Interviewer: How does the starting design, a 63-residue minibinder, sit on its target, a DUF3168 domain-containing protein from Bacteroidaceae?

Target: MNSTLKVFQFIKETLLGNEAISNKVAQHVFPISVLREVPLPYIIYNPSYTGKDDSKDGIFERSVTIDFYAFSDNMDGAIELISEIEKAFSNIEGTEYFPVSDSETESWSFSEEDKVYGGIITINLKTD

Starting binder: MNQLKFQAELVFYVDFRKAAKEHGVSTKRARKIFQGFVEDNKKEENVDILYKKYLVFLDEVFN

Predicted complex (target, then binder):
Amino acid sequence: MNSTLKVFQFIKETLLGNEAISNKVAQHVFPISVLREVPLPYIIYNPSYTGKDDSKDGIFERSVTIDFYAFSDNMDGAIELISEIEKAFSNIEGTEYFPVSDSETESWSFSEEDKVYGGIITINLKTD
Amino acid sequence: MNQLKFQAELVFYVDFRKAAKEHGVSTKRARKIFQGFVEDNKKEENVDILYKKYLVFLDEVFN
């Protein structure tokens, strides 16, 4: 399985395997490449590889940056989802990924008429 | 109502934030600038048209 497919699979399994998250969003987690209509709340994710580490020791560590987008019908719901995502990706022992402790969060309110609220969290991981 | 538009706006915002960082613009300032784009296109419901407008906006801001 190539590394791109592995990281997408890892993200999906981590999100859906977390009860706090799956109880809220059910199966509504999908990659950014497929925008689709689903019931609120839901999560969109987008990983990217950054800064390959070609150390002279021949040890490779790759940086993976994952943008998560949480959508909810209320602001608290969006913030709660972002918090649970952060927790889920902080507790990934036994996987090939290692959390880096510098997550970045932001909240987003669309128009007041639409009653849709967004949360953004960027999580950084290392992998071998 | 228009979930695709909400998804696209937030995706475009994160893309814009990254471009702004490359140009030395703070996240706070980038957010303020992008909110202007959102307001200017508040009535646009077609995501494909919105994307084309985003590309023009991105070019106008950084070129």
């Amino acid at each position: 399985m190539n590394s791109t497919l592995k990281v997408f699979q890892f993200i999906k399994e981590t999100l859906l395997g977390n009860e706090a998250i799956s109880n809220k969003v059910a199966q509504h987690v999908f990659p950014i490449s497929v925008l689709r209509e689903v019931p609120l709340p839901y999560i969109i994710y987008n990983p990217s590889y950054t800064g390959k580490d070609d150390s002279k020791d021949g040890i490779f560590e790759r940086s993976v940056t994952i943008d998560f987008y949480a959508f909810s019908d209320n602001m608290d719901g969006a913030i709660e989802l972002i918090s649970e995502i952060e927790k889920a990706f902080s507790n990934i022992e036994g996987t090939e990924y290692f959390p880096v402790s510098d997550s970045e969060t932001e909240s987003w309110s669309f128009s007041e008429e639409d009653k849709v609220y967004g949360g953004i969290i960027t999580i950084n991981l290392k992998t071998d | 109502m228009n979930q695709l538009k909400f998804q696209a706006e937030l995706v475009f915002y994160v893309d814009f934030r990254k471009a702004a960082k490359e140009h030395g613009v703070s996240t706070k300032r980038a957010r303020k600038i992008f909110q202007g784009f959102v307001e200017d296109n508040k009535k646009e419901e077609n995501v494909d048209i919105l994307y084309k407008k985003y590309l023009v906006f991105l070019d106008e801001v950084f070129n």

Designer: Its first helix lies across the target's strands, with L10 against target Y69, F71, W108, F110 and I120. Its second helix meets target W108, and its opening loop touches target L35 to V38. All structures and outcomes here are unverified model predictions, not measurements.

Interviewer: Each step changes the best design so far. How do Y13->N and R31->I affect the bound state?

Designer: They are predicted to destabilise it, leaving no reliable pose. Y13 in the first helix hydrogen-bonds to target E106, R31 in the second forms a salt bridge with it, and both touch target W108. The shorter, uncharged replacements probably cannot do the same.

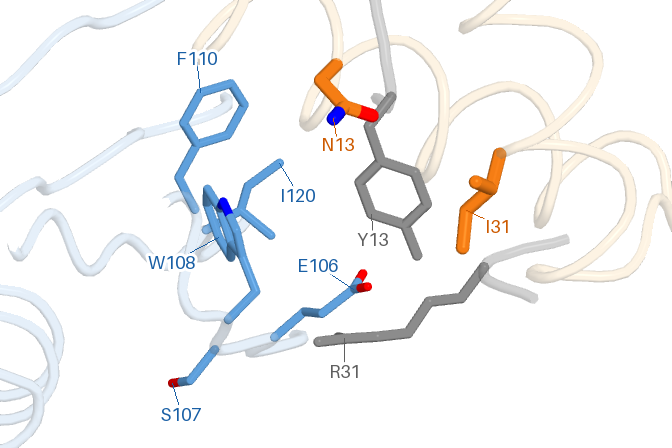
Y13->N and R31->I near target E106 and W108, with old side chains gray, new ones orange and target residues blue. These views use one predicted model apiece and draw its polar contacts as dashes; some don't hold up in repeat predictions, and the text doesn't count them.

Interviewer: Does Q3->L with F6->Q retain, exceed or fall short of the starting binding?

Designer: It is predicted to exceed it, so both carry forward. In the loop, L3 trades a hydrogen bond to target V38's backbone for packing on target Y42. Q6 keeps target F110 and V116 but leaves D114. Binder M1 gains target F110 and D114, and binder E9 hydrogen-bonds to target W108. Neither change alone can be credited.

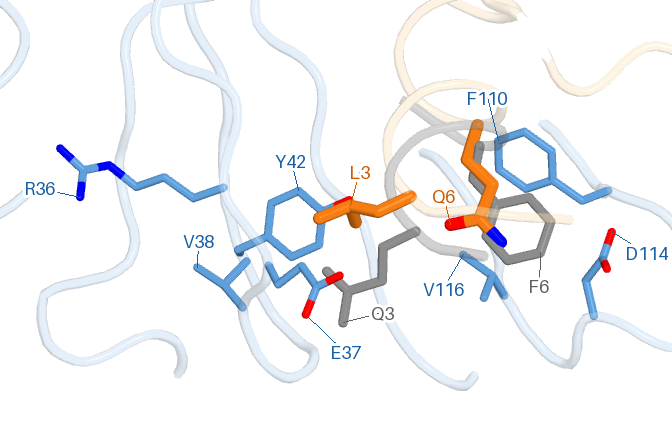
Q3->L and F6->Q near target Y42, F110 and V116.

Interviewer: Which way do L3->A and Y13->F shift affinity?

Designer: Sharply downward in the prediction, with placement uncertain. Alanine probably cannot reach target E37 and Y42 as L3 does, and phenylalanine lacks the hydroxyl for bonding to target E106.

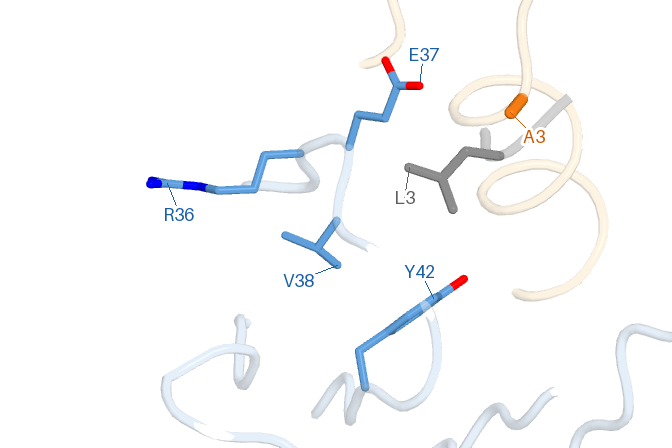
L3->A near target E37 and Y42.

Interviewer: Do E9->R and K18->E raise binding?

Designer: No, predicted binding falls steeply, and no clear pose emerges. Both reverse first-helix charges. Arginine cannot accept E9's hydrogen bond from target W108, and glutamate would likely repel target D67, K18's salt-bridge partner.

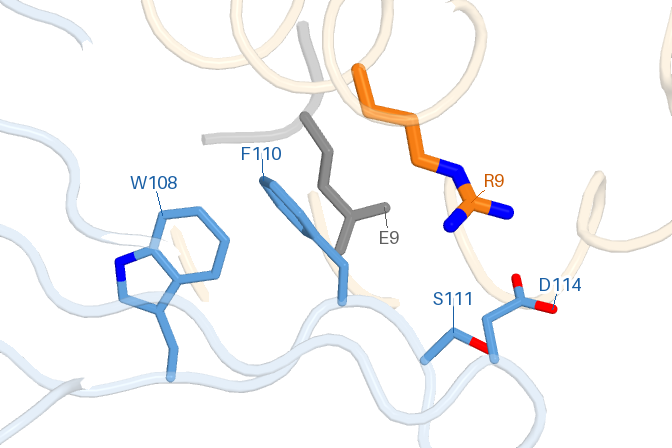
E9->R near target W108 and F110.

Interviewer: Do M1->L and Q6->L make the binder stick better?

Designer: No, it is expected to stick much less well. L6 keeps Q6's contacts, but L1 gains target V116 while losing target F110 and the backbone hydrogen bond to D114. Binder L3 also leaves target Y42, and binder E9 leaves target W108, suggesting the disturbance spreads.

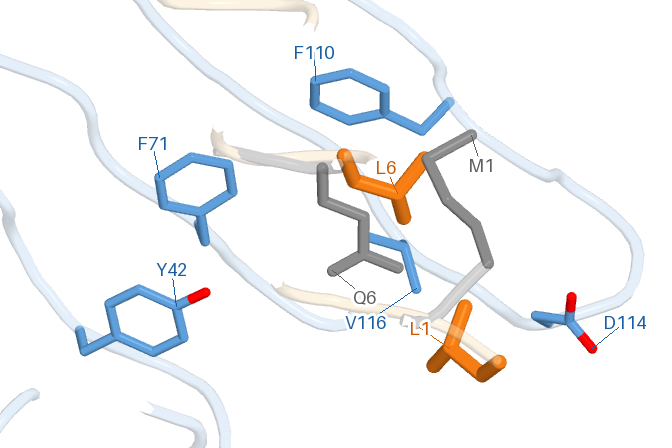
M1->L and Q6->L near target F110, D114 and V116.

Interviewer: What do E9->D and R17->H do to the bound state?

Designer: They greatly destabilise it in the model, which finds no trustworthy pose. Aspartate may be too short for target W108. Histidine, short and mostly neutral, is a poor substitute for R17's salt bridges to target E104 and E106.

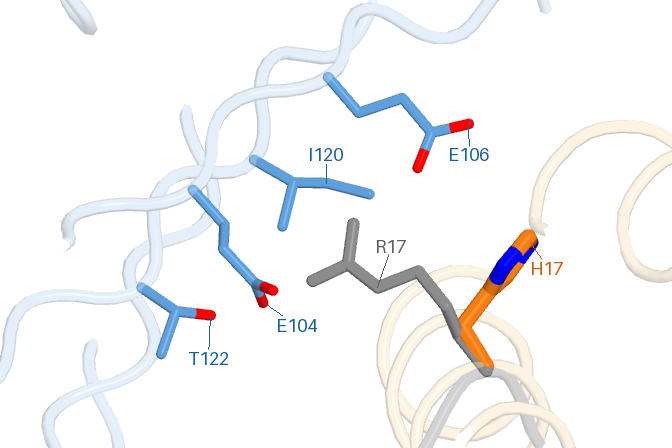
R17->H, laid onto the earlier pose, near target E104 and E106.

Interviewer: How does L10->F with R31->L compare with the best design so far?

Designer: Predicted binding falls far short, with the pose unresolved. Phenylalanine may crowd the target's aromatic patch around L10, while leucine cannot keep R31's bonds to target E106 and the S107 backbone.

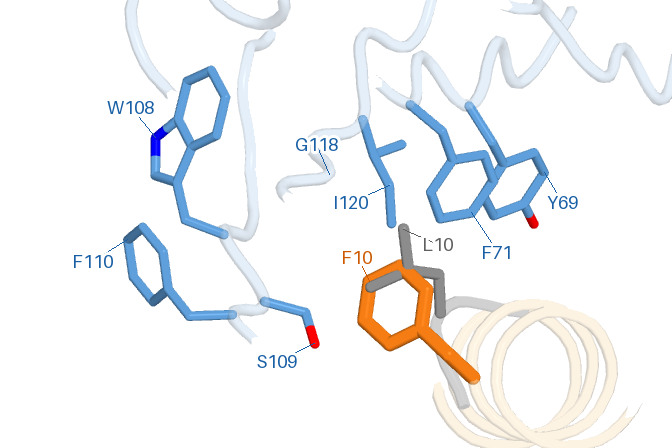
L10->F among target Y69, F71, W108 and F110.

Interviewer: Where does affinity go with Y13->K and Q35->L?

Designer: It likely drops a long way, and the placement is doubtful. Lysine could pair with target E106 but lacks Y13's ring for covering target W108 and I120. Q35, in the second helix, also touches target W108, so the cause is unclear.

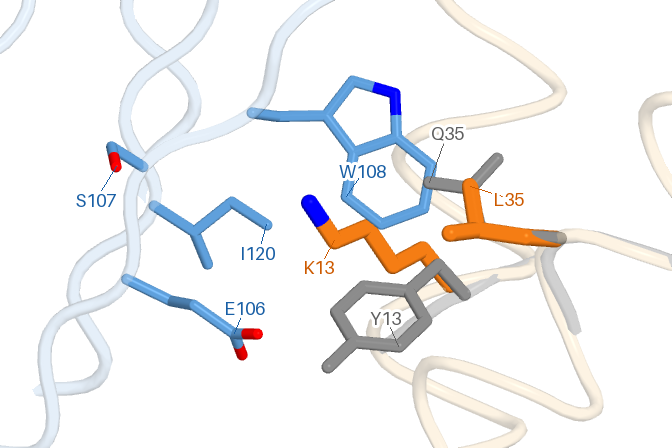
Y13->K and Q35->L, laid onto the earlier pose, near target E106 and W108.

Interviewer: Is binding raised by E9->Q and F34->N?

Designer: It is predicted to be far lower, with no dependable pose. Glutamine could still hydrogen-bond to target W108, so the larger cost may be losing F34's packing on that ring from the second helix.

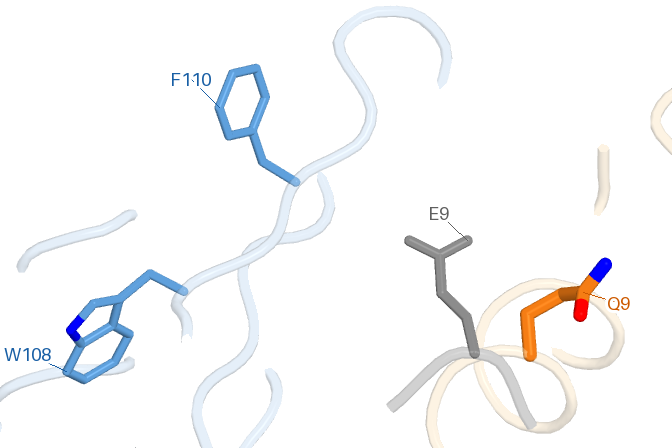
E9->Q near target W108 and F110.

Interviewer: Do E22->K and T27->R help it stick?

Designer: Yes, predicted binding improves, and both are kept. T27, in the second helix, only grazes target E106; R27 forms a salt bridge with it and hydrogen-bonds to target T105's backbone. Position 22 has no lasting contact either way, though lysine may help by making the binder more positive near this acidic surface.

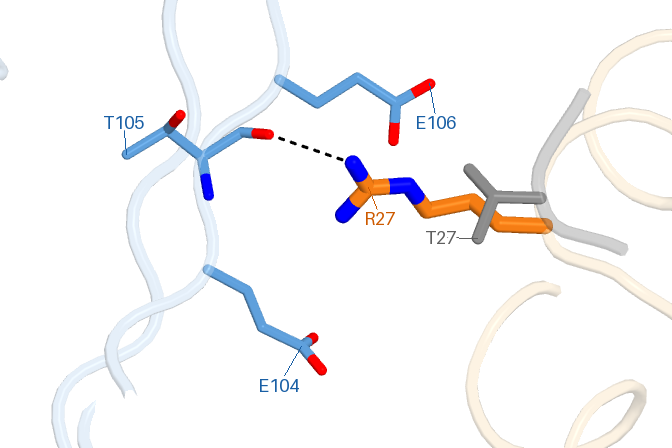
T27->R near target E104, T105 and E106.

Interviewer: How does the bound state respond to M1->I and F34->S?

Designer: It is strongly destabilised in the prediction. I1 gives up target F110 and D114 and just brushes E37. Serine seems too small to cover target W108, and binder R27 loses its bond to target T105.

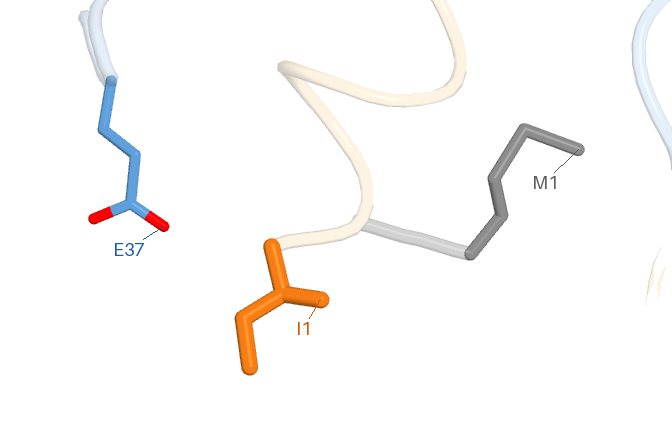
M1->I near target E37, with the old binder laid onto the new pose.

Interviewer: Does L4->T with Q6->I match the best design so far?

Designer: It falls well short in computed binding. L4 rests on target L35 and R36, whereas the smaller threonine only skims L35. I6 adds target F71 and binder R27 gains a salt bridge to target E104, but binder M1 and Q7 lose hydrogen bonds to target D114 and R36, respectively.

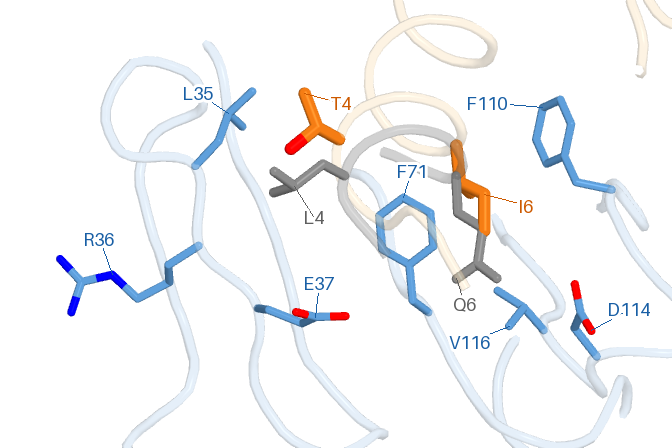
L4->T and Q6->I near target L35, R36, F71 and F110.

Interviewer: In which direction do L10->E and V38->G move affinity?

Designer: Steeply down, the model predicts, and the binder sits differently. E10 leaves the aromatic patch and touches only target V116, probably because burying a charge there is costly. Glycine removes V38's faint contact with target W108 and may loosen the second helix.

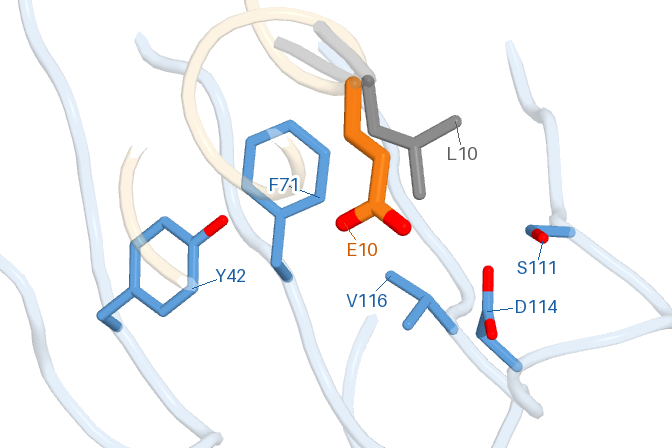
L10->E near target F71 and V116, with the old binder laid onto the new pose.

Interviewer: Do R17->E and R27->E increase binding?

Designer: No, expected binding drops heavily, without a convincing pose. Both arginines form salt bridges with target E106, so glutamates would presumably turn attraction into repulsion.

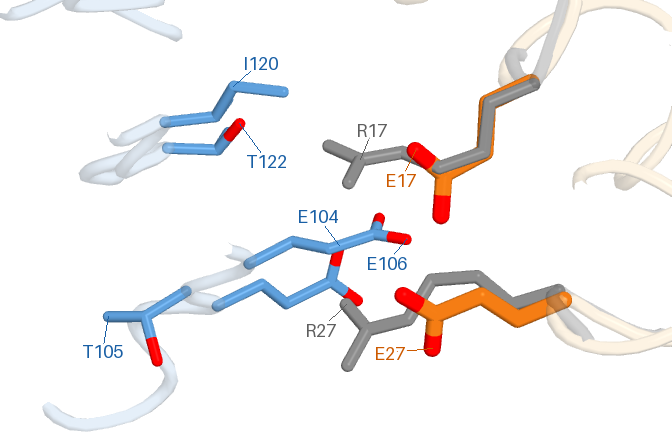
R17->E and R27->E, laid onto the earlier pose, near target E104 and E106.

Interviewer: Does it hold on better with Q7->M and E9->D?

Designer: No, predicted binding is much worse. In the first helix, M7 keeps Q7's packing but loses its hydrogen bonds to target Y42 and the R36 backbone. D9 no longer reaches target W108, and binder M1 loses target F110. Packing alone seems not to replace those bonds.

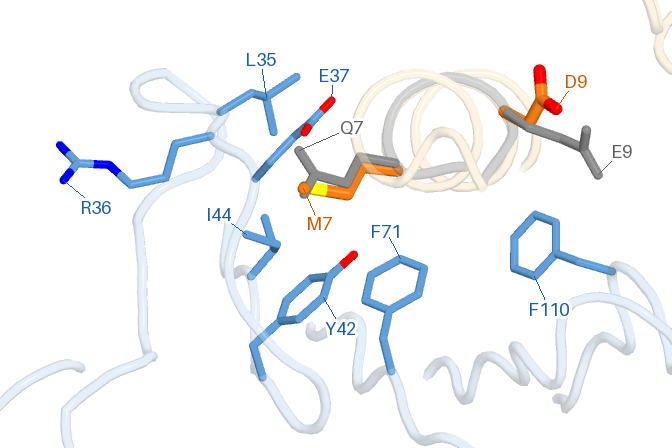
Q7->M and E9->D near target R36, Y42 and F110.

Interviewer: What is the impact of L10->I and R17->L on the bound state?

Designer: A large predicted destabilisation, with no settled pose. Isoleucine branches nearer the backbone and may fit the aromatic patch poorly. Leucine cannot make R17's bonds to target E106 and T122.

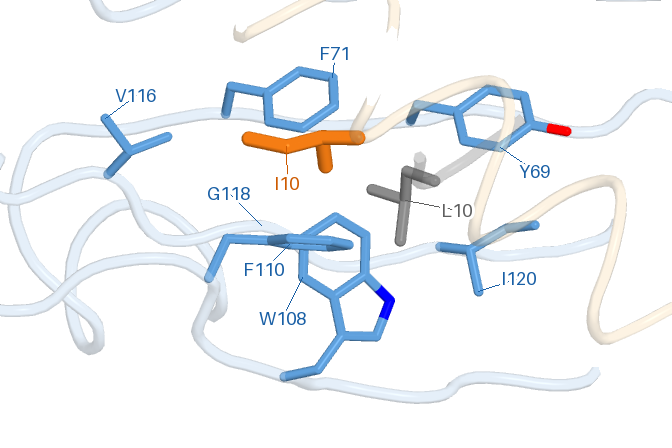
L10->I among target Y69, F71 and W108.

Interviewer: Does V11->Y with Y13->M retain binding?

Designer: Predicted binding falls far short, and the pose is uncertain. Tyrosine may be too bulky where V11 meets target I32 and Y69, and methionine lacks Y13's ring and hydroxyl.

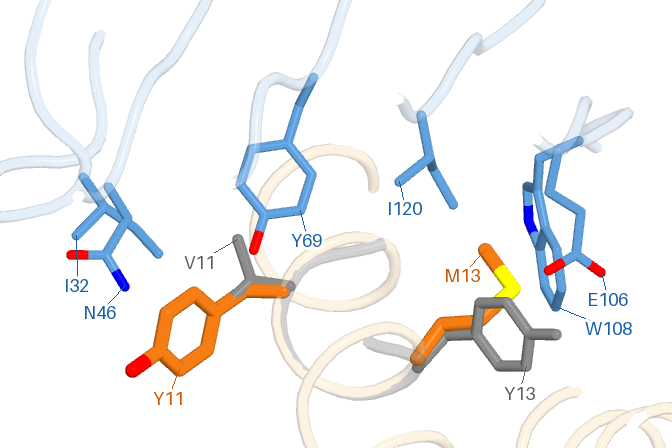
V11->Y and Y13->M, laid onto the earlier pose, near target I32, Y69 and E106.

Interviewer: How do Q6->N and L10->K shift affinity?

Designer: It likely drops sharply, with no credible placement. Asparagine has less reach toward target F110 and V116, and lysine would put a charge into L10's nonpolar seat.

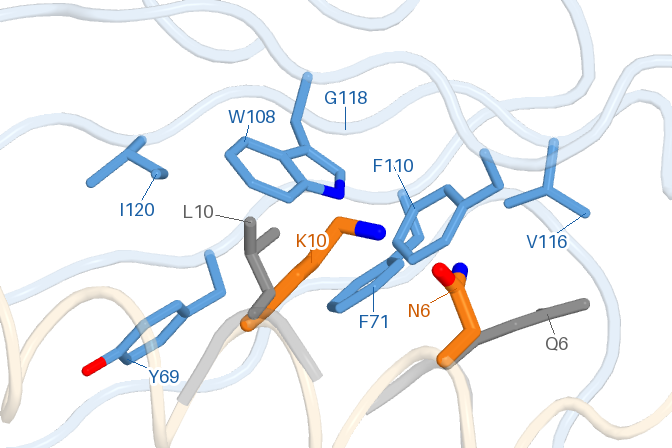
Q6->N and L10->K near target F71, F110 and V116.

Interviewer: Do Q7->E and K18->R raise binding?

Designer: They do in the prediction, and both stay. E7 keeps the hydrogen bond to target Y42 and swaps the one to target R36's backbone for a salt bridge with its side chain. R18 preserves the pairing with target D67. Binder M1 releases target F110 and D114, while binder N2 gains hydrogen bonds to target S33 and R36. Charge pairing plausibly helps, though neither change is isolated.

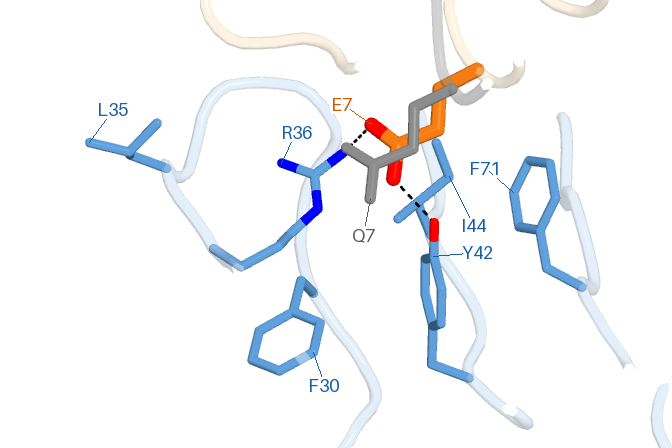
Q7->E near target R36, Y42 and F71.

Interviewer: Which design is best overall?

Designer: The one carrying Q3->L, F6->Q, Q7->E, K18->R, E22->K and T27->R. It is predicted to bind far better than the start, with a confidently modelled interface.

Its sequence: MNLLKQEAELVFYVDFRRAAKKHGVSRKRARKIFQGFVEDNKKEENVDILYKKYLVFLDEVFN

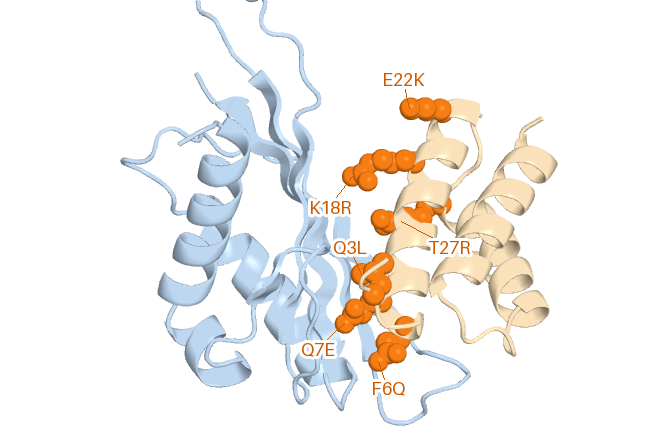
The final complex, target pale blue and binder pale orange, with side chains that differ from the start as orange spheres.

Interviewer: What does this target want from a binder?

Designer: The predictions favor a nonpolar centre: leucine at binder 10 on the target's aromatic patch, valines at 11 and 14 against target Y69, and Y13 and F34 on target W108. Around it they favor matched charges: binder R17, K21, R27 and R31 facing target E104 and E106, R18 facing target D67, and E7 facing target R36. Binder E9 and Y13 add hydrogen bonds to target W108 and E106, respectively.

Since changes come in pairs, individual effects are inferences. Still, the predictions argue against charge at binder 10, acids facing the target's acids, shrinking the side chains on target W108, and trading hydrogen bonds for nonpolar contact alone.